Interviewer: The target is hypoxanthine-guanine phosphoribosyltransferase from Gammaproteobacteria, possibly one domain of it. Its sequence: MSNFESLAVEAQNILDSADLLYNHQQIDAALDEVADQLTAALGEQTPVLMCVMNGGLMTFSTLVSKLHFPLQMDYIHATRYRDSTEGKEVKWLAEPRYDLKGRHVVIVDDILDEGVTLEAIIQYCKEAGAESVSTVMLVHKQHDRCITGVKADYVGLNVPDRYVFGFGMDYKGFLRNIPAIYAVSD
The 63-residue minibinder that serves as the first reference: VSRAEREAQLAKIIRQVYALMGQVEMVDEAEGDGELFEELLARLDRMFDELVESLDEYRRANQ

Predicted starting complex, target first:
């Protein structure tokens, strides 16, 4: 059995024993509420909605489908350097395609946990000249480990301090596609 | 084109984006062929444009 096939079996076992936190209907209703809030705040500003890859893709796609005002769509892919002894540097695998100068930018991602990557993306957009930067997170994890006090401006759902997956959040590269949010069994 | 068909199309595009992003990450981690990396990024851009077009059609159909 290859390493990939072994991890796939592990992922299935994790799904089989996981605790359901939110089903698809609950996620959809939460994103309806976020869409209403974004429309009220930014519906006349022609914002750029920025999909944070990979985790943000399902949330981004669902959220945009609920927005009926003019907007532009872009993506960004930032990851943390592996095995760096010098700390928490961020590597940009894909940068935004639109010029952000003077734009109202809305960052969309799956989870606010420690906030390191989110902070780097916010700073990137500000340094690129964005007029405003707002953040949407599908979930906010309840713990005290968030660095620097980075906060999401819009949060869909809260989750406990557990390992969560589904709706863009992965388990070792698997299960992002599950249309629900689960926690790995304790 | 029905709502169900649009949703199936969106799901398919999303799966293709995930697969392509996995290839981008794998080539980057291997510090591999820079020409291949740029080619994969160009494909990602085109696939994202397909996602955008599909989402715009969905938004117009549901106004």
Nothing here was measured at the bench: the structures and the effects on binding are all computed predictions. Quick question on the first step: does R59Q, near the end of the binder's helix 2, make it bind the target better?

Designer: No, it is predicted to bind far worse, so the reference stands. Binder R59 lies against target V64, S65 and L71, and its side chain hydrogen-bonds to the backbone of target L67 and F69. Q59 still touches V64 and S65 and bonds to the backbone of V64 and L67, but it loses L71 and F69. Nearby, binder L55 loses target M73. My inference is that glutamine, shorter and uncharged, can't replace arginine's reach.

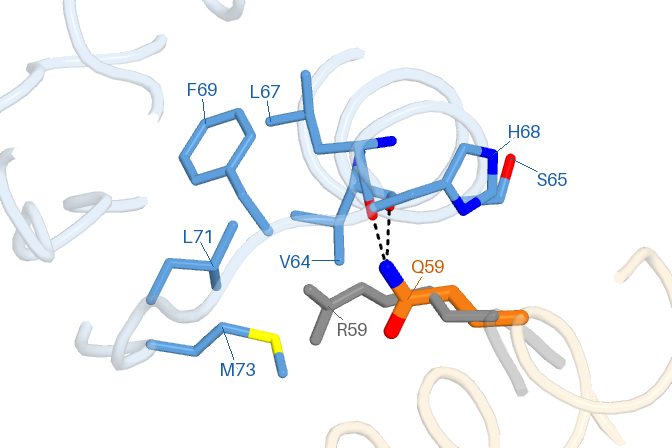
Close-up of R59Q, with the old side chain gray, the new one orange and target residues including V64, L67, F69 and L71 blue. Here and below, any dashes link polar atoms that lie close in one sampled model; the text counts only contacts that most of the models share.

Interviewer: Next, L55F, also on helix 2. Keep, cut, or indifferent?

Designer: Cut; predicted binding worsens by a large margin. Binder L55 sits among target F60, S61, V64 and M73 in the new model, much as before: F55 keeps all of the leucine's contacts with S61, V64 and M73 and adds F60. So the contacts don't explain the drop. The bulkier ring may fit at a cost that a contact list doesn't show, but that is only a guess.

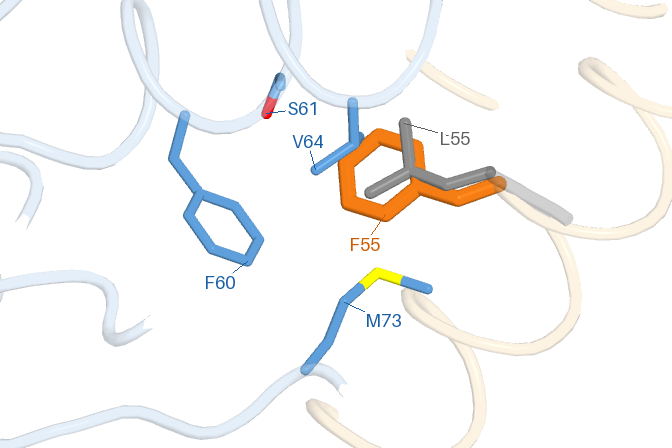
Close-up of L55F beside target residues F60, S61, V64 and M73.

Interviewer: Now two edits together: D28M on helix 1 and Y58M on helix 2. Is that variant an improvement over the reference?

Designer: No, it's predicted to be a long step backward. In the reference, binder D28 touches target K91 and L93 and forms a salt bridge with K91, while binder Y58 rests on target S65. The model of the variant is too uncertain to read new contacts from. Methionine has no charge to pair with K91, but whether that matters can't be told here, because the two edits came together and neither can be singled out.

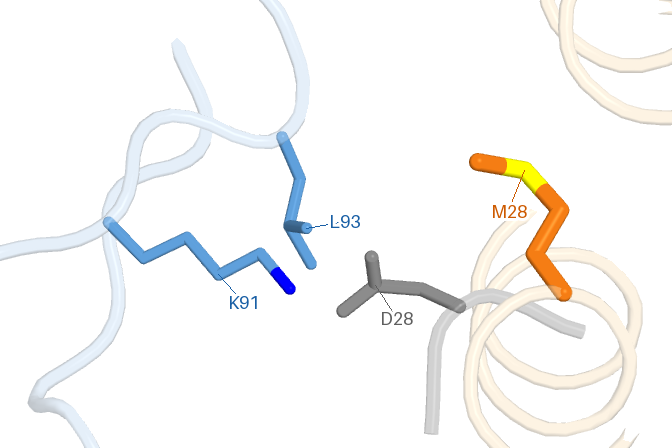
Close-up of D28M, laid onto the earlier design's pose, near target residues K91 and L93.

Interviewer: Predict the consequence of D45V plus F48L, both on helix 2.

Designer: Probably much weaker engagement. Binder D45 hydrogen-bonds to target Y75 through its side chain and to R97 through its backbone, and it also forms a salt bridge with R97. Binder F48 fills a spot among target M53, F60, M73, D74 and Y75. Again, the variant has no dependable modelled pose. Valine can't form a salt bridge and leucine has no aromatic ring, so either loss could plausibly hurt; the pair doesn't say which does.

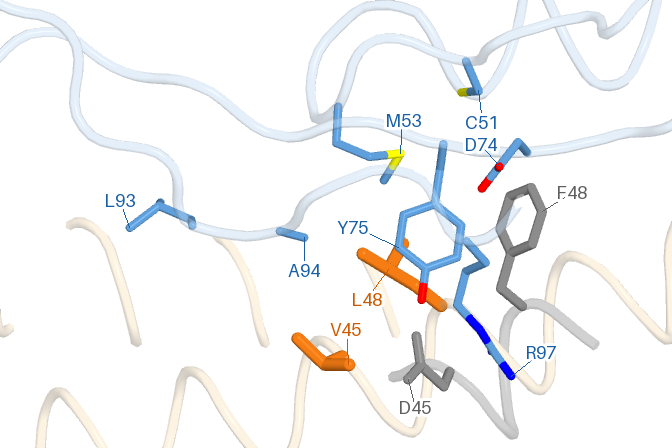
Close-up of D45V and F48L, with target residues including M53, Y75 and R97.

Interviewer: The following step pairs L55P with Y58L. Does the binder bind better?

Designer: No, the prediction is far worse binding. L55 gives up a place against target S61, V64 and M73, and Y58 gives up its contact with S65, with no trustworthy new contacts to put in their place. Proline generally disrupts a helix when placed within one, so L55P is a reasonable suspect, though Y58L changed at the same time and could share the blame.

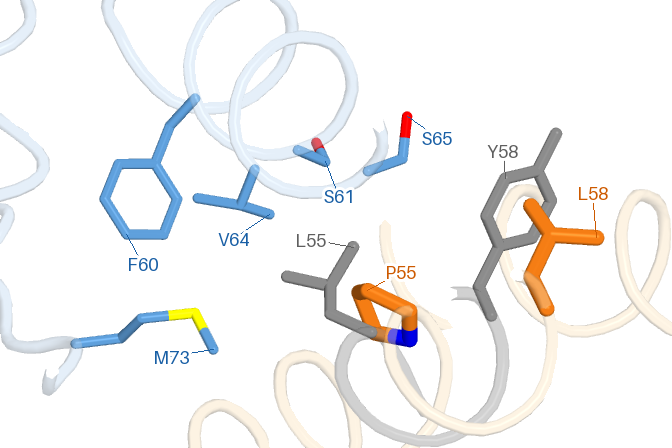
Close-up of L55P and Y58L near target residues S61, V64, S65 and M73.

Interviewer: Back to position 59, this time with R59L. Keep, cut, or indifferent?

Designer: Cut; binding is expected to fall sharply. L59 still touches target V64 and S65, but it loses L71 and both hydrogen bonds to the backbone of L67 and F69. Further off, binder D45 loses its salt bridge with target R97, and binder Q63 loses H68. The likely reason is simple: leucine's side chain is nonpolar and can't make the hydrogen bonds that arginine makes.

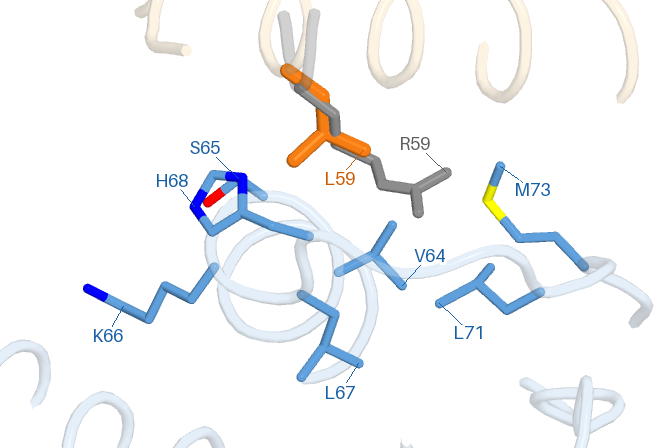
Close-up of R59L with target residues including V64, S65, L67 and L71.

Interviewer: V17I on helix 1, together with F48S on helix 2. Is it an improvement over the reference?

Designer: No, it's a large step backward by prediction. Binder V17 contacts target M53 and L57, and F48 covers M53, F60, M73, D74 and Y75. The variant's pose is too unsure to list replacements. V17I is a mild change in size, whereas F48S swaps a large aromatic side chain for a small polar one. That makes F48S the likelier cause, but the pair leaves it unproven.

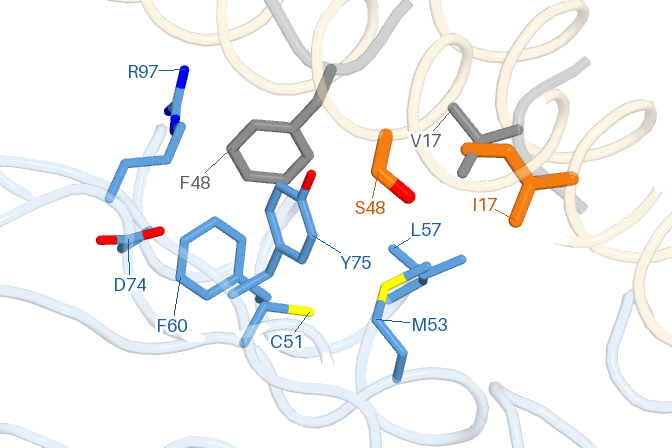
Close-up of V17I and F48S near target residues including M53, L57, F60 and Y75.

Interviewer: Position 28 again, now D28F alone. What's the predicted consequence for target engagement?

Designer: Probably stronger engagement, so D28F is carried forward into the reference. F28 keeps the contacts with target K91 and L93 but gives up the salt bridge with K91. Binder E25 also loses its packing against target H77, though not its hydrogen bonds. The gain therefore comes despite lost contacts. A large aromatic side chain may simply suit nonpolar L93 better than a charged aspartate does.

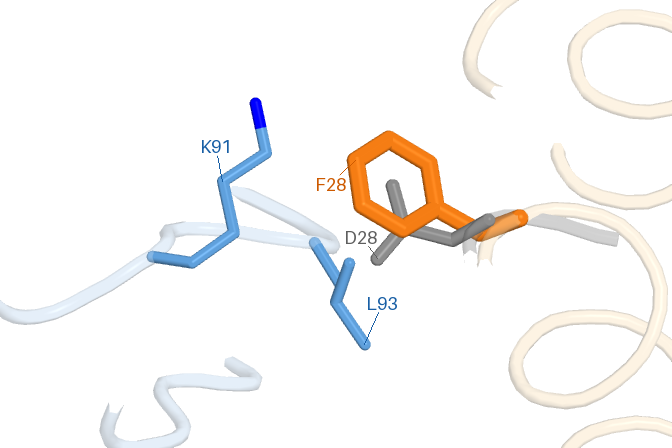
Close-up of D28F beside target residues K91 and L93.

Interviewer: With F28 in place, take Y18L on helix 1 and F37Y on helix 2. Does that pair help binding?

Designer: No, the pair is predicted to bind worse. Binder Y18 touches target N54, L57, M58 and R176; L18 keeps L57 and M58, loses N54 and R176, and picks up N177. Y37 stays on target L93, just as F37 did. Elsewhere, binder I14 gains target S61, while V17 loses M53 and Q63 loses H68. Leucine's smaller side chain probably covers less than tyrosine's, but F37Y can't be cleared.

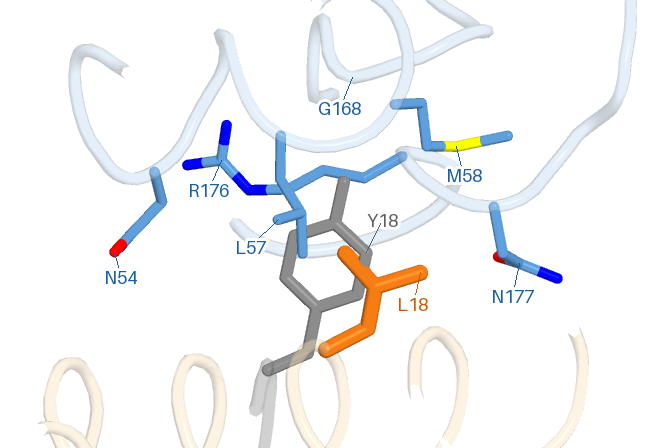
Close-up of Y18L with target residues including N54, L57, M58 and R176.

Interviewer: I14V, on helix 1. Keep, cut, or indifferent?

Designer: Cut; binding is predicted to worsen, though not drastically. V14 still rests on target L57, as I14 did. The one listed loss is next door, where binder M21 no longer reaches target M53. Valine is slightly smaller than isoleucine, so it may fill the space by L57 less well.

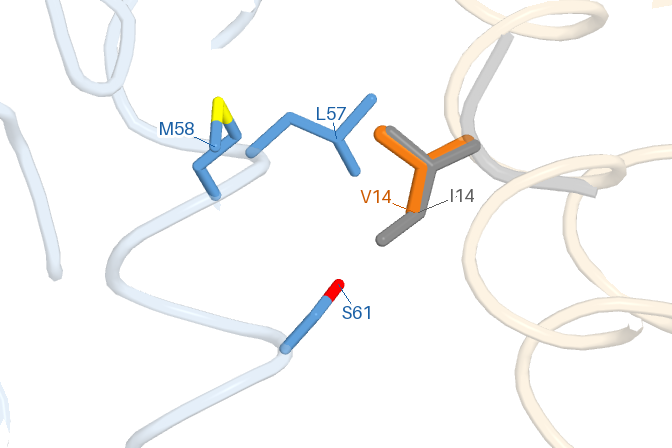
Close-up of I14V near target residues L57, M58 and S61.

Interviewer: L41R, on helix 2. Is it better than the reference?

Designer: No, it's a major step backward in the predictions. Binder L41 makes only light contact with target Y75, L93 and A94, yet replacing it leaves no reliable pose for the complex. A long, positively charged side chain is probably a poor match for a spot facing nonpolar L93 and A94. The lesson is that light contact doesn't make a position free to change.

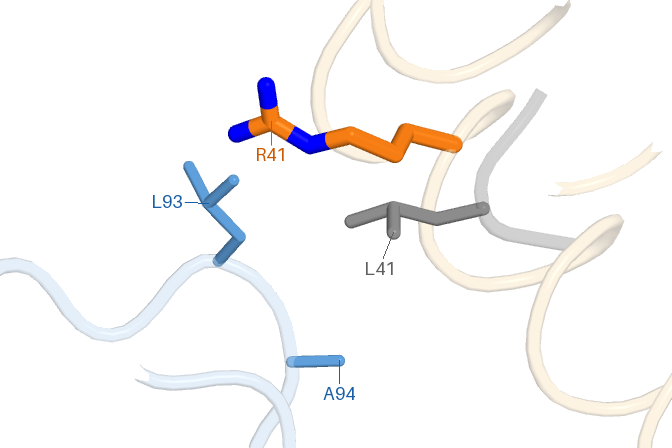
Close-up of L41R, laid onto the earlier design's pose, near target residues L93 and A94.

Interviewer: Two edits on helix 1: E25D and E29N. What do they do to engagement?

Designer: Probably no change, so the reference keeps both glutamates. D25 retains the hydrogen bonds to target N54 and H77. E29 had a salt bridge with target R82, and N29 only grazes that residue. Aspartate keeps glutamate's negative charge, which may be why position 25 holds its bonds. The flat result hints that the R82 salt bridge adds little, though one edit could be masking the other.

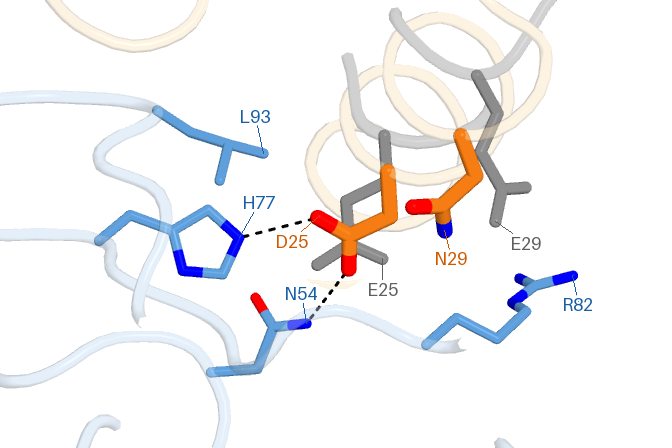
Close-up of E25D and E29N with target residues including N54, H77 and R82.

Interviewer: M21A on helix 1 with Y58A on helix 2. Does trimming both make the binder bind better?

Designer: Yes, predicted binding goes up, and both edits join D28F in the reference. That happens even though direct contact shrinks: M21 covered target M53, N54 and H77, while A21 only brushes N54 and H77, and A58 meets S65 more lightly than Y58 did. Meanwhile, binder E25 gains packing on target H77, F48 gains C51 and L55 gains F60. Smaller side chains may let these neighbors settle closer. The credit belongs to the pair, not to either edit alone.

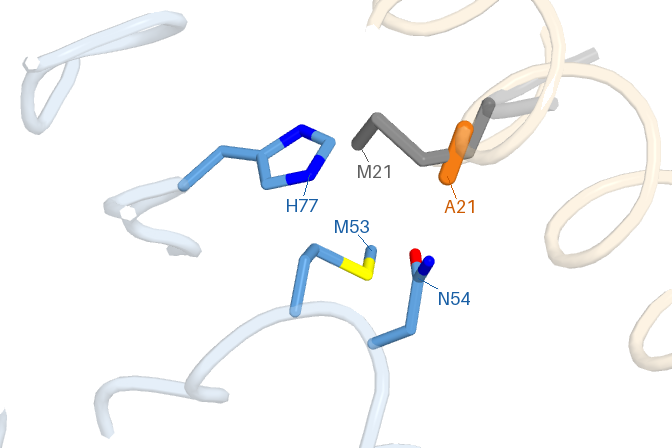
Close-up of M21A near target residues M53, N54 and H77.

Interviewer: From that new reference, E29R. Keep, cut, or indifferent?

Designer: Indifferent; binding is predicted to stay about flat, and E29 remains. In this reference, E29 makes only slight contact with target R82. R29 hydrogen-bonds to target T79, and binder E25 gains a bond to T79 too. In exchange, E25 loses its hydrogen bond to N54 and its packing on H77, and binder D45 loses its salt bridge with R97. The gains and losses may roughly cancel.

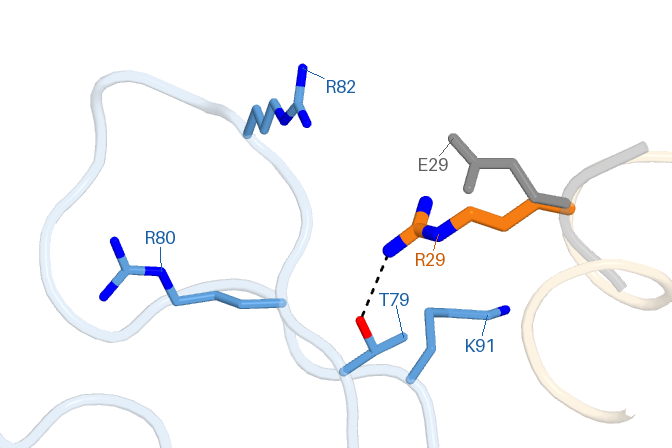
Close-up of E29R near target residues T79, R80, R82 and K91.

Interviewer: L55E, returning to that helix 2 position. An improvement?

Designer: No, it's a predicted step backward. L55 touches target F60, S61, V64 and M73. E55 hydrogen-bonds to S61 and stays near M73, but loses F60 and V64. Binder R59 loses its packing on S65 and its backbone hydrogen bond to H68, and binder N62 loses its bond to the backbone of S65. A charged side chain probably sits poorly among nonpolar F60, V64 and M73, and one new hydrogen bond doesn't appear to make up for it.

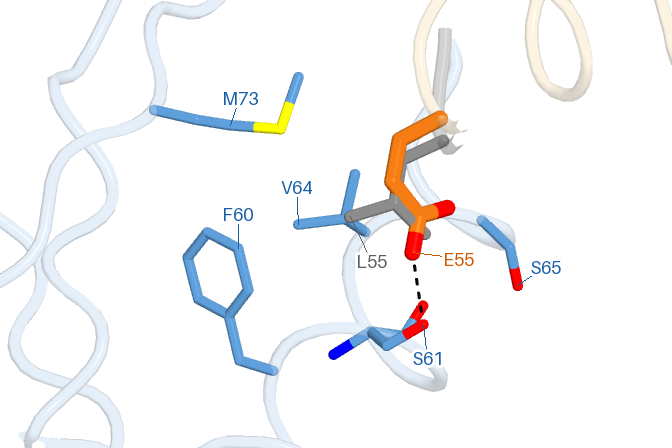
Close-up of L55E with target residues including F60, S61, V64 and M73.

Interviewer: S2T, in the loop at the start of the chain, combined with E29R. What would you predict?

Designer: Probably no change in engagement, so neither edit is adopted. Position 2 has no steady target contact with either residue. R29 hydrogen-bonds to target T79 and to the backbone of R80, but it also lies close to R82, which carries the same charge. E25 again gains T79 while losing its bond to N54 and its packing on H77. Repulsion from R82 may offset the new bonds, in line with the flat prediction for E29R alone.

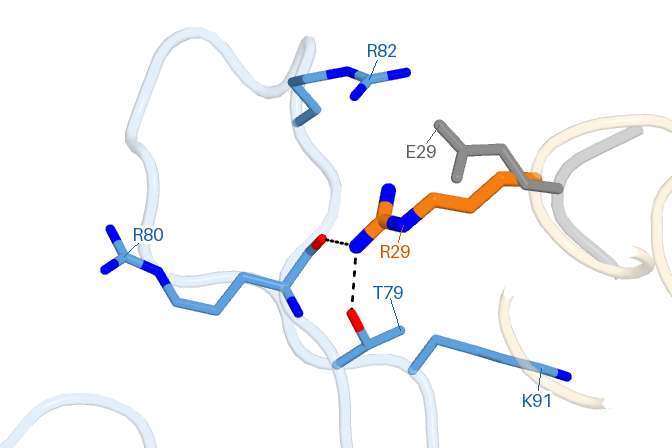
Close-up of E29R, from the variant that also carries S2T, near target residues T79, R80 and R82.

Interviewer: D49E and R59V, both on helix 2. Do they make the binder bind better?

Designer: No, much worse binding is predicted, and the reference is unchanged. E49 keeps D49's salt bridge with target R97. V59 holds on to S65 alone, losing V64, L71, the side-chain bonds to the backbone of L67 and F69, and the backbone bond to H68. Binder N62 also loses its bond to S65's backbone, and Q63 loses H68. Valine is short and can't make arginine's hydrogen bonds, so R59V is the likelier culprit, though the edits weren't separated.

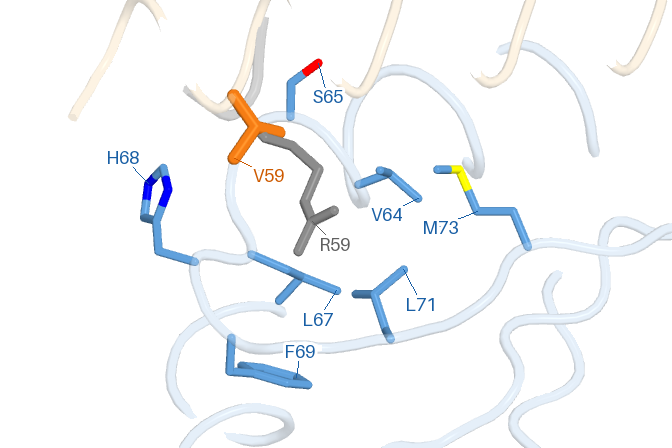
Close-up of R59V with target residues including V64, S65, L67, F69 and L71.

Interviewer: So which design comes out on top?

Designer: The one carrying D28F, M21A and Y58A, which is predicted to bind better than the starting design. Its sequence: VSRAEREAQLAKIIRQVYALAGQVEMVFEAEGDGELFEELLARLDRMFDELVESLDEARRANQ

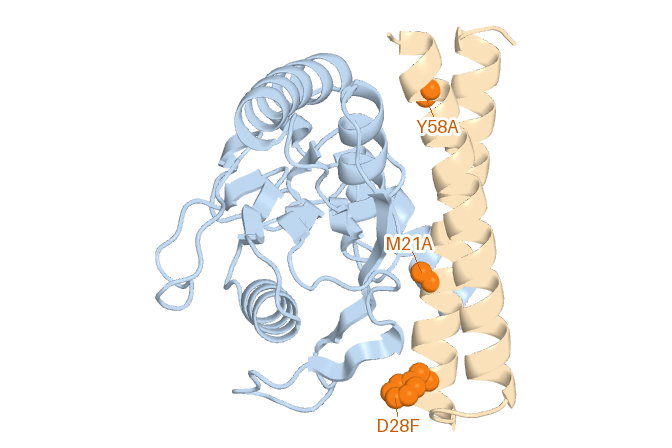
The whole final complex, with the target pale blue, the binder pale orange and the side chains that differ from the start shown as orange spheres.

Interviewer: What does this target want from a binder?

Designer: The predictions favor an arginine at binder position 59, reaching the backbone of target L67 and F69. Glutamine and leucine each fail there alone, and valine fails in a pair. Position 55 favors leucine against F60, S61, V64 and M73: phenylalanine and glutamate both lose out, and proline does in a pair.

Keep isoleucine at 14 over L57, and leucine at 41, where arginine is strongly disfavored. Phenylalanine at 48, aspartate at 45 facing Y75 and R97, and tyrosine at 18 look valuable, but they were only changed alongside other edits, so that advice is tentative.

At 28, phenylalanine beside K91 and L93 beats aspartate; methionine there was only tried in a losing pair. Alanines at 21 and 58 are favored together, with their separate effects unknown. Position 29 looks forgiving, and 25 seems to accept aspartate.

Above all, avoid putting charge against the target's nonpolar patches, avoid shortening the arginine at 59, and don't judge an edit by its contact count alone.